Mutating a minibinder against a Streptomyces phosphotransferase

The target was a phosphotransferase from Streptomyces, or possibly one domain of it.

Target sequence: MAGVPGQDLLDAGHAAKVLASCGKLLRRIHDLTPPVPALGVHRADEVFVHGDFGPNNLLLDPDTSEVTAVVDWEFAHFGAPVEDLAWCEWIVRTHHPTHRDALDHFFRSYGNEAPPWPVRQAAMLARCEELRRFCERWEAGGRGAWQWRERAAATAVWQA

Starting binder sequence: MKLINETNVSRYLSEEDGDSLNIKVRMYDDDDTNKIYIKIKIYIINKKGEKKDLGEQLFELKK

Co-folded model of the target and the binder:
Amino acid sequence: MAGVPGQDLLDAGHAAKVLASCGKLLRRIHDLTPPVPALGVHRADEVFVHGDFGPNNLLLDPDTSEVTAVVDWEFAHFGAPVEDLAWCEWIVRTHHPTHRDALDHFFRSYGNEAPPWPVRQAAMLARCEELRRFCERWEAGGRGAWQWRERAAATAVWQA
Amino acid sequence: MKLINETNVSRYLSEEDGDSLNIKVRMYDDDDTNKIYIKIKIYIINKKGEKKDLGEQLFELKK
Repeated sequence: MAGVPGQDLLDAGHAAKVLASCGKLLRRIHDLTPPVPALGVHRADEVFVHGDFGPNNLLLDPDTSEVTAVVDWEFAHFGAPVEDLAWCEWIVRTHHPTHRDALDHFFRSYGNEAPPWPVRQAAMLARCEELRRFCERWEAGGRGAWQWRERAAATAVWQA
Repeated sequence: MKLINETNVSRYLSEEDGDSLNIKVRMYDDDDTNKIYIKIKIYIINKKGEKKDLGEQLFELKK
């Protein structure tokens, strides 16, 4: 697939541009028309969420920072937009902390107003717990489950 | 248009009914338009294995 991983461009000094591209793309994903709610497949206020959204699952044009691929859709489902917004924020805070200030570009390009911090933090914690349970099922008492407990504990004491 | 990636996700709508919601995401490289296309197809499979299409969406990325 063409392009370079978004996390590489982010770390190479293009964080504002990369995160703006992430927000624009996520807006487009969430604006897709869902199936008719009367079929019971989702609530009327749910959108199609990627479920693992972040620069690590995007390929970007190294010259323009435009997204050229979106991968790893294994967690796709209908849910709240904040699930993807908060997880992208979680990825940046956890793995790219020196670029945290660039998250303003991500939220602004998505729709100007980030969900309130308590809502974002709750979504982060819910995802950490989901991943902990996933790792526990794969290997009970293993390093993966332990790591996600620690990540959840760290996330729980973050502030806006 | 060349298929370059595919992911299929399945989850139960109701444990009692056995119906599953299925999401198929395909990515295509199209040299004619110089674009990447993402097609998202959504369908239900019931207990008997019968498939009901709920629709599809297509959006494009710049190559």

All structures and outcomes here were computed, with effects on binding predicted from modelled interfaces rather than measured.

Round 1 made the binder mutations L13F and F59Y, and the modelled interface deteriorated. In the starting design, L13 had grazed target G40 and V41, while F59 had rested against target L32. The mutant could not be placed reliably on the target, so its contacts are unknown. Either a bulkier residue at 13 or a hydroxyl beside the target's leucine may have been unwelcome. The starting design remained the running best.

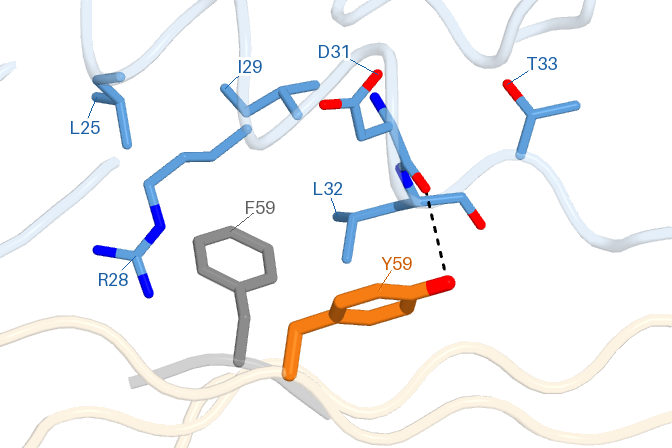
Binder mutation F59Y near target L25, R28, I29 and L32, with the old side chain in gray, the new one in orange and target residues in blue. Dashes in these pictures mark polar contacts in a single prediction; the text counts only contacts that most of the models share.

Round 2 tried I23T alone, which also worsened the modelled interface. I23, on the binder's second strand, had lain against target F48, and with threonine there no dependable binding arrangement emerged. Threonine keeps the branching of isoleucine but is shorter and polar, so it probably made a poorer partner for the aromatic ring.

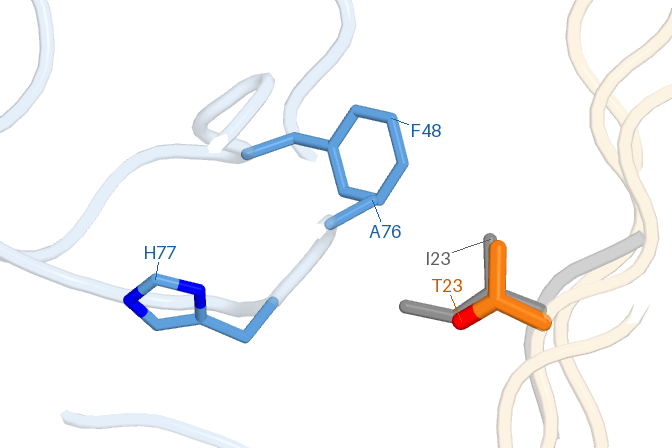
Binder mutation I23T beside target F48, A76 and H77.

With I4F and V9H in round 3, the modelled interface again deteriorated. Both positions lie on the binder's first strand, where I4 had touched target M1 and V9 had touched target E74. The mutant's position on the target was uncertain. Rings may fit poorly in place of these compact side chains, though neither mutation can be blamed individually.

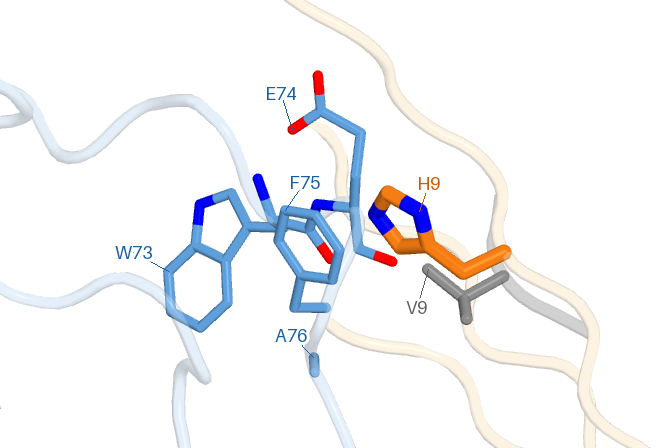
Binder mutation V9H near target W73, E74, F75 and A76.

Round 4 combined L13N with Q57V, and the modelled interface improved. Binder residue 13 gave up its light touch on target G40 and V41 and made no consistent contact in this prediction. On the fourth strand, Q57 had met target L32, whereas V57 met target P34. Binder F59 gained contacts with L25, R28 and I29 of a target helix, while binder L21 and L54 lost target V41. Valine favors strands and suits a nonpolar neighbor, so it may have helped seat this edge of the binder, although its effect was not isolated. Both mutations entered the running best.

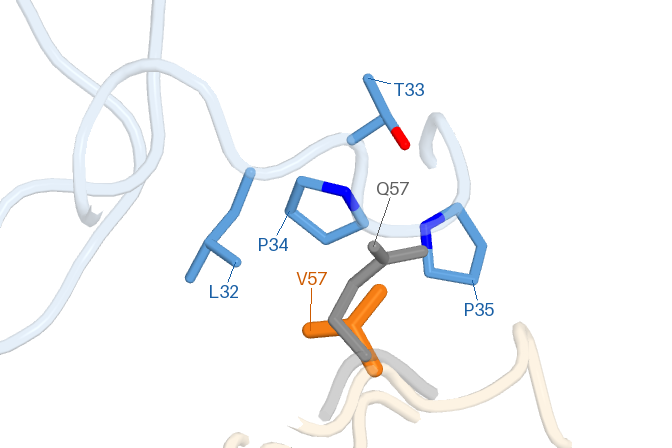
Binder mutation Q57V beside target L32, T33, P34 and P35.

The single mutation I42F in round 5 improved the modelled interface greatly. I42, on the binder's third strand, had reached target P34 and F78. Phenylalanine kept those partners and added target P35, V36 and F48, while binder L54 also gained V36. The larger, flat ring apparently filled a hydrophobic hollow between the target's proline-containing loop and its strand phenylalanines, which isoleucine had only partly occupied. F42 was carried forward.

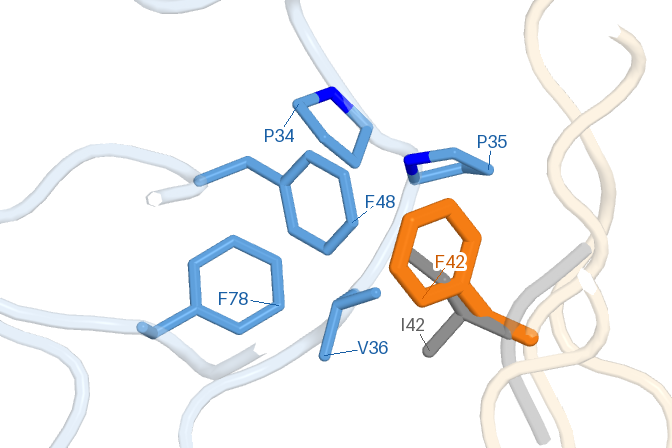
Binder mutation I42F among target P34, P35, V36, F48 and F78.

Round 6 introduced N13A and V25T, and the modelled interface deteriorated. In the running best as now modelled, N13 formed a hydrogen bond to the backbone of target L39 and touched V41. Alanine cannot make that side-chain bond and only brushed V41. Binder T25 still met target W73, as valine had, but brought a hydroxyl to a nonpolar contact. Binder I40 gained W73, and F42 lost target P35. Either the missing bond or the added polarity could account for the decline, and the pair was discarded.

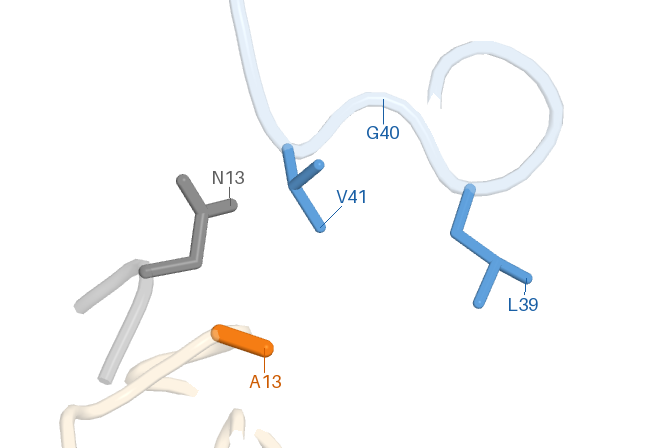
Binder mutation N13A near target L39, G40 and V41.

T7A and E60D, tried in round 7, left the modelled interface essentially unchanged. Binder A7 touched target W73 and E74 just as threonine had. Binder D60 kept the backbone hydrogen bond to target R28 and added a salt bridge with it. Elsewhere, binder F59 traded target L25 and R28 for W73, binder L21 regained target V41, and binder I44 lost target L39. Gains and losses may have cancelled, so a new salt bridge did not amount to a better design. Neither mutation was kept.

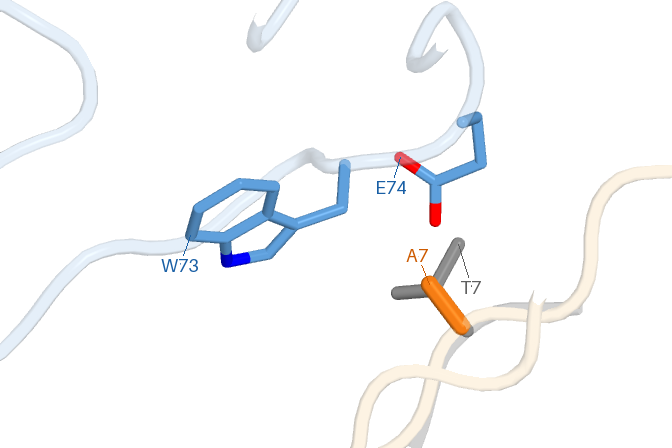
Binder mutation T7A beside target W73 and E74.

Round 8 tested T7S, and the modelled interface held about level. Serine stayed against target W73 and met E74 through a hydrogen bond in place of threonine's packing contact, while binder I44 lost target L39. The methyl group of threonine seemed dispensable, but the new bond brought no net benefit, and T7 stayed.

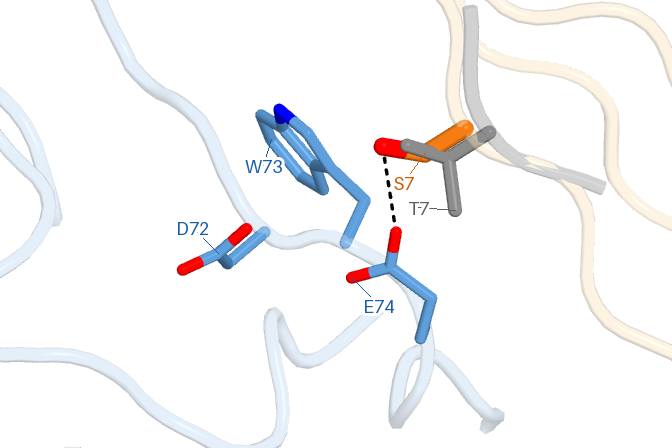
Binder mutation T7S near target D72, W73 and E74.

In round 9, I4L made no appreciable difference to the modelled interface. Binder I4 had touched target M1, whereas leucine found no lasting partner. That contact probably contributed little, and the running best retained I4.

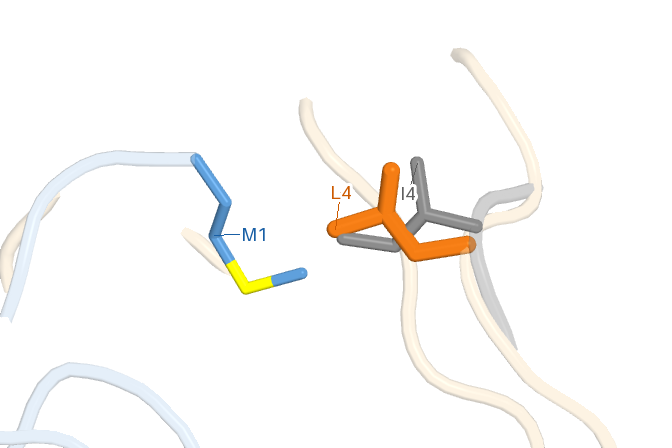
Binder mutation I4L beside target M1.

Round 10 brought together R11L, L21F, F42W and E56D, and the modelled interface deteriorated sharply. Binder R11 had formed hydrogen bonds to the backbone of target F75 and A76, and leucine lost these while keeping contact with H77. Binder F21 held target F78 but exchanged L39 for V41. Binder W42 retained the partners of phenylalanine except target V36, and D56 lost a faint contact with target P35. Binder F59 also came away from target L25 and I29, although I23 gained target A76 and K62 lay closer against target E66. Lost hydrogen bonds and crowding by larger rings around F78 are both plausible causes. None of these mutations was kept.

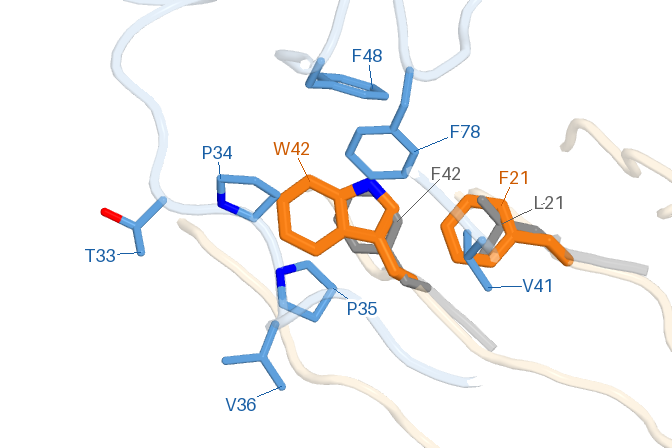
Binder mutations F42W and L21F with target P34, P35, V36, V41, F48 and F78.

After T7A, M27I, F59V and K62H in round 11, the modelled interface was much worse. Binder A7 preserved the contacts with target W73 and E74, but residue 27 moved from target M1 and A69 to V71. Binder V59 touched target L32 in place of the helix residues L25, R28 and I29. Binder H62, shorter than lysine and usually uncharged, lost the salt bridge to target E66 and only skimmed V67 and T68. Since A7 had been tolerated before, the damage probably came from among the other mutations. The running best stood.

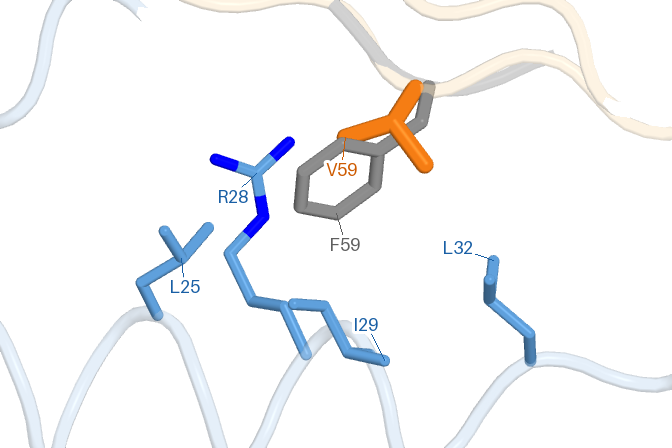
Binder mutation F59V near target L25, R28, I29 and L32.

Round 12 made I23R, L54M, E56L and F59I, with a severe deterioration of the modelled interface. The original binder residues had met target F48, V36, P35 (faintly) and the helix around R28, respectively, but the mutant had no trustworthy placement. Putting a charge against F48 is a likely culprit, consistent with round 2, though the other mutations may have contributed. The set was dropped.

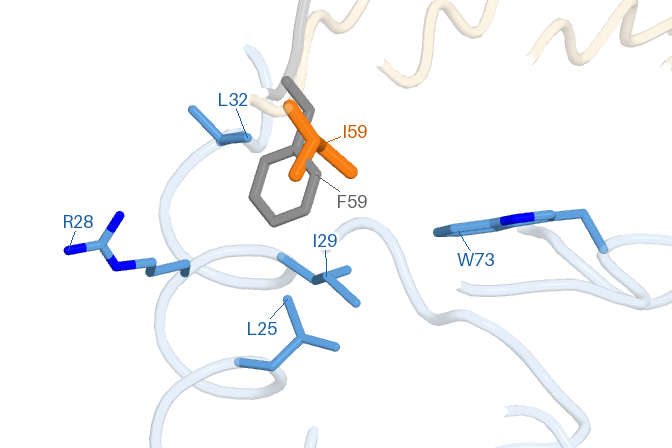
Binder mutation F59I near target L25, R28, I29, L32 and W73.

The modelled interface also deteriorated heavily in round 13, under R11E, V25T, L54V and E60R. No reliable complex was obtained, so only the old contacts offer clues. Glutamate at binder position 11 cannot donate arginine's hydrogen bonds to the backbone of target F75 and A76, and arginine at 60 would bring positive charge close to target R28. Binder T25 again added polarity where valine had met target W73, and V54 shortened the side chain that had reached target V36. The running best was unchanged.

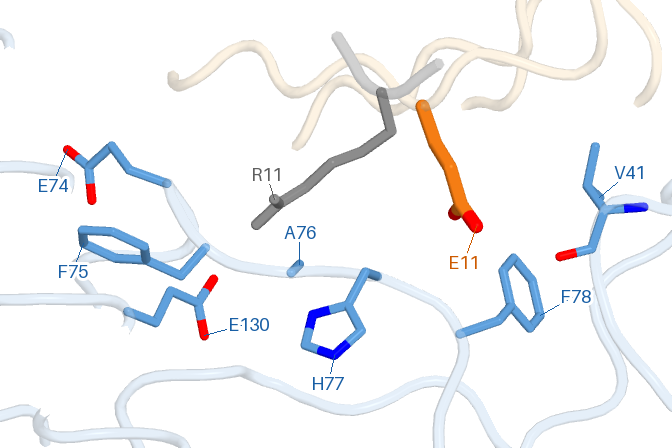
Binder mutation R11E near target E74, F75, A76, H77 and F78.

Round 14 combined L21Y, V25T, F59H and K62G, and the modelled interface fared far worse. Again the binder's placement was unresolved. Polar groups had been added to binder positions facing target L39 and F78 (position 21), W73 (position 25) and the helix around L25 and I29 (position 59), while glycine removed the lysine that paired with target E66. Any of these could have hurt, and all were discarded.

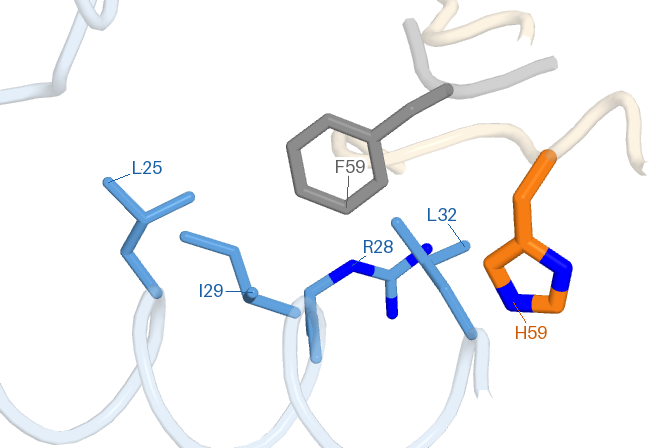
Binder mutation F59H near target L25, R28, I29 and L32.

T7G was tested alone in round 15, and the modelled interface deteriorated. Glycine lost threonine's contacts with target W73 and E74, and closer contact between binder K62 and target E66 did not compensate. As alanine and serine had been tolerated, position 7 seems to need at least a small side chain, whether to touch the target or to keep the strand from becoming too flexible. T7 was retained.

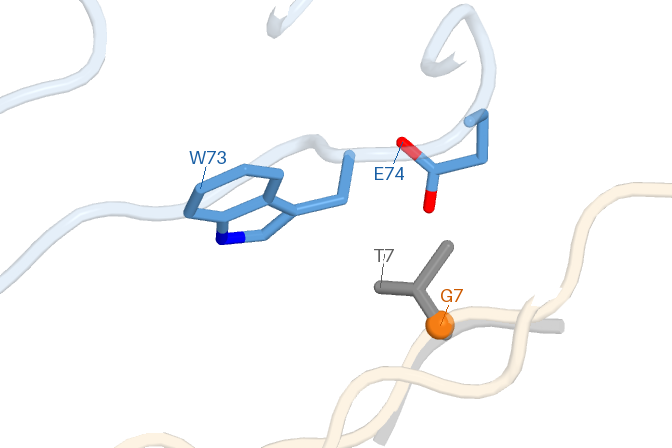
Binder mutation T7G beside target W73 and E74.

Round 16 introduced N8I, Y12L, D32E and F59L, and the modelled interface improved. Binder positions 8 and 12, on the first strand, and 32, in a loop, had no consistent target contact before or after. Binder L59 kept target R28 but lost L25 and I29, and binder I44 lost target L39. These contacts do not explain the gain. Isoleucine at 8 might have steadied the strand, since it favors that conformation more than asparagine does, but no mutation was isolated. The whole set entered the running best.

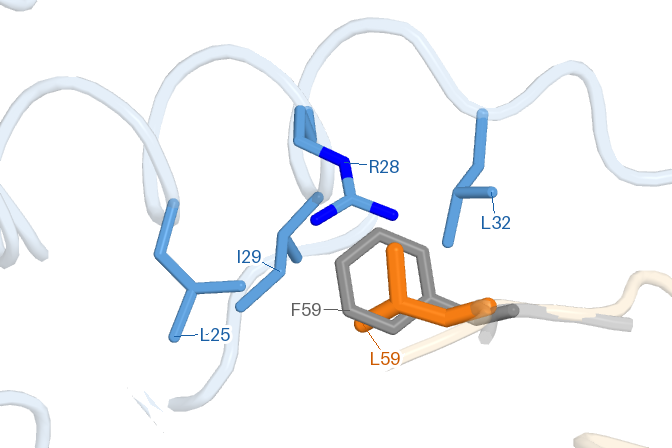
Binder mutation F59L near target L25, R28, I29 and L32.

That design was the best overall, carrying N8I, Y12L, L13N, D32E, I42F, Q57V and F59L relative to the start. Its modelled interface was far better than the starting one and was predicted with confidence.

Final binder sequence: MKLINETIVSRLNSEEDGDSLNIKVRMYDDDETNKIYIKIKFYIINKKGEKKDLGEVLLELKK

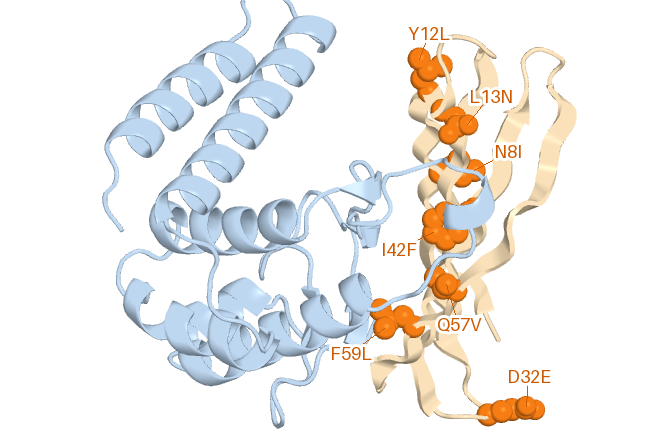
The whole final complex, with the target in pale blue, the binder in pale orange and the side chains that differ from the start as orange spheres.

For this target, the predictions favor a binder sheet that presents a mostly hydrophobic face. The clearest preference is for phenylalanine at binder position 42, among target P34, P35, V36, F48 and F78. Isoleucine at 23 against target F48 and a small side chain at 7 against W73 and E74 are also supported by single mutations. Around these, the best design has binder L21 on target F78, V25 and I38 on W73, I40 on F48, M27 and L61 on A69, L54 on V36, V57 on L32 and L59 on R28. Its polar contacts run from binder R11 to the backbone of target F75 and A76, from the backbone of binder E60 to target R28, and from binder K62 to target E66.

The predictions argue against threonine at binder position 23 and glycine at 7. Less firmly, since these mutations came in groups, they discourage arginine at 23, threonine at 25, tryptophan at 42, rings at 21, anything tried at 59 other than phenylalanine or leucine, and the loss of R11 or K62.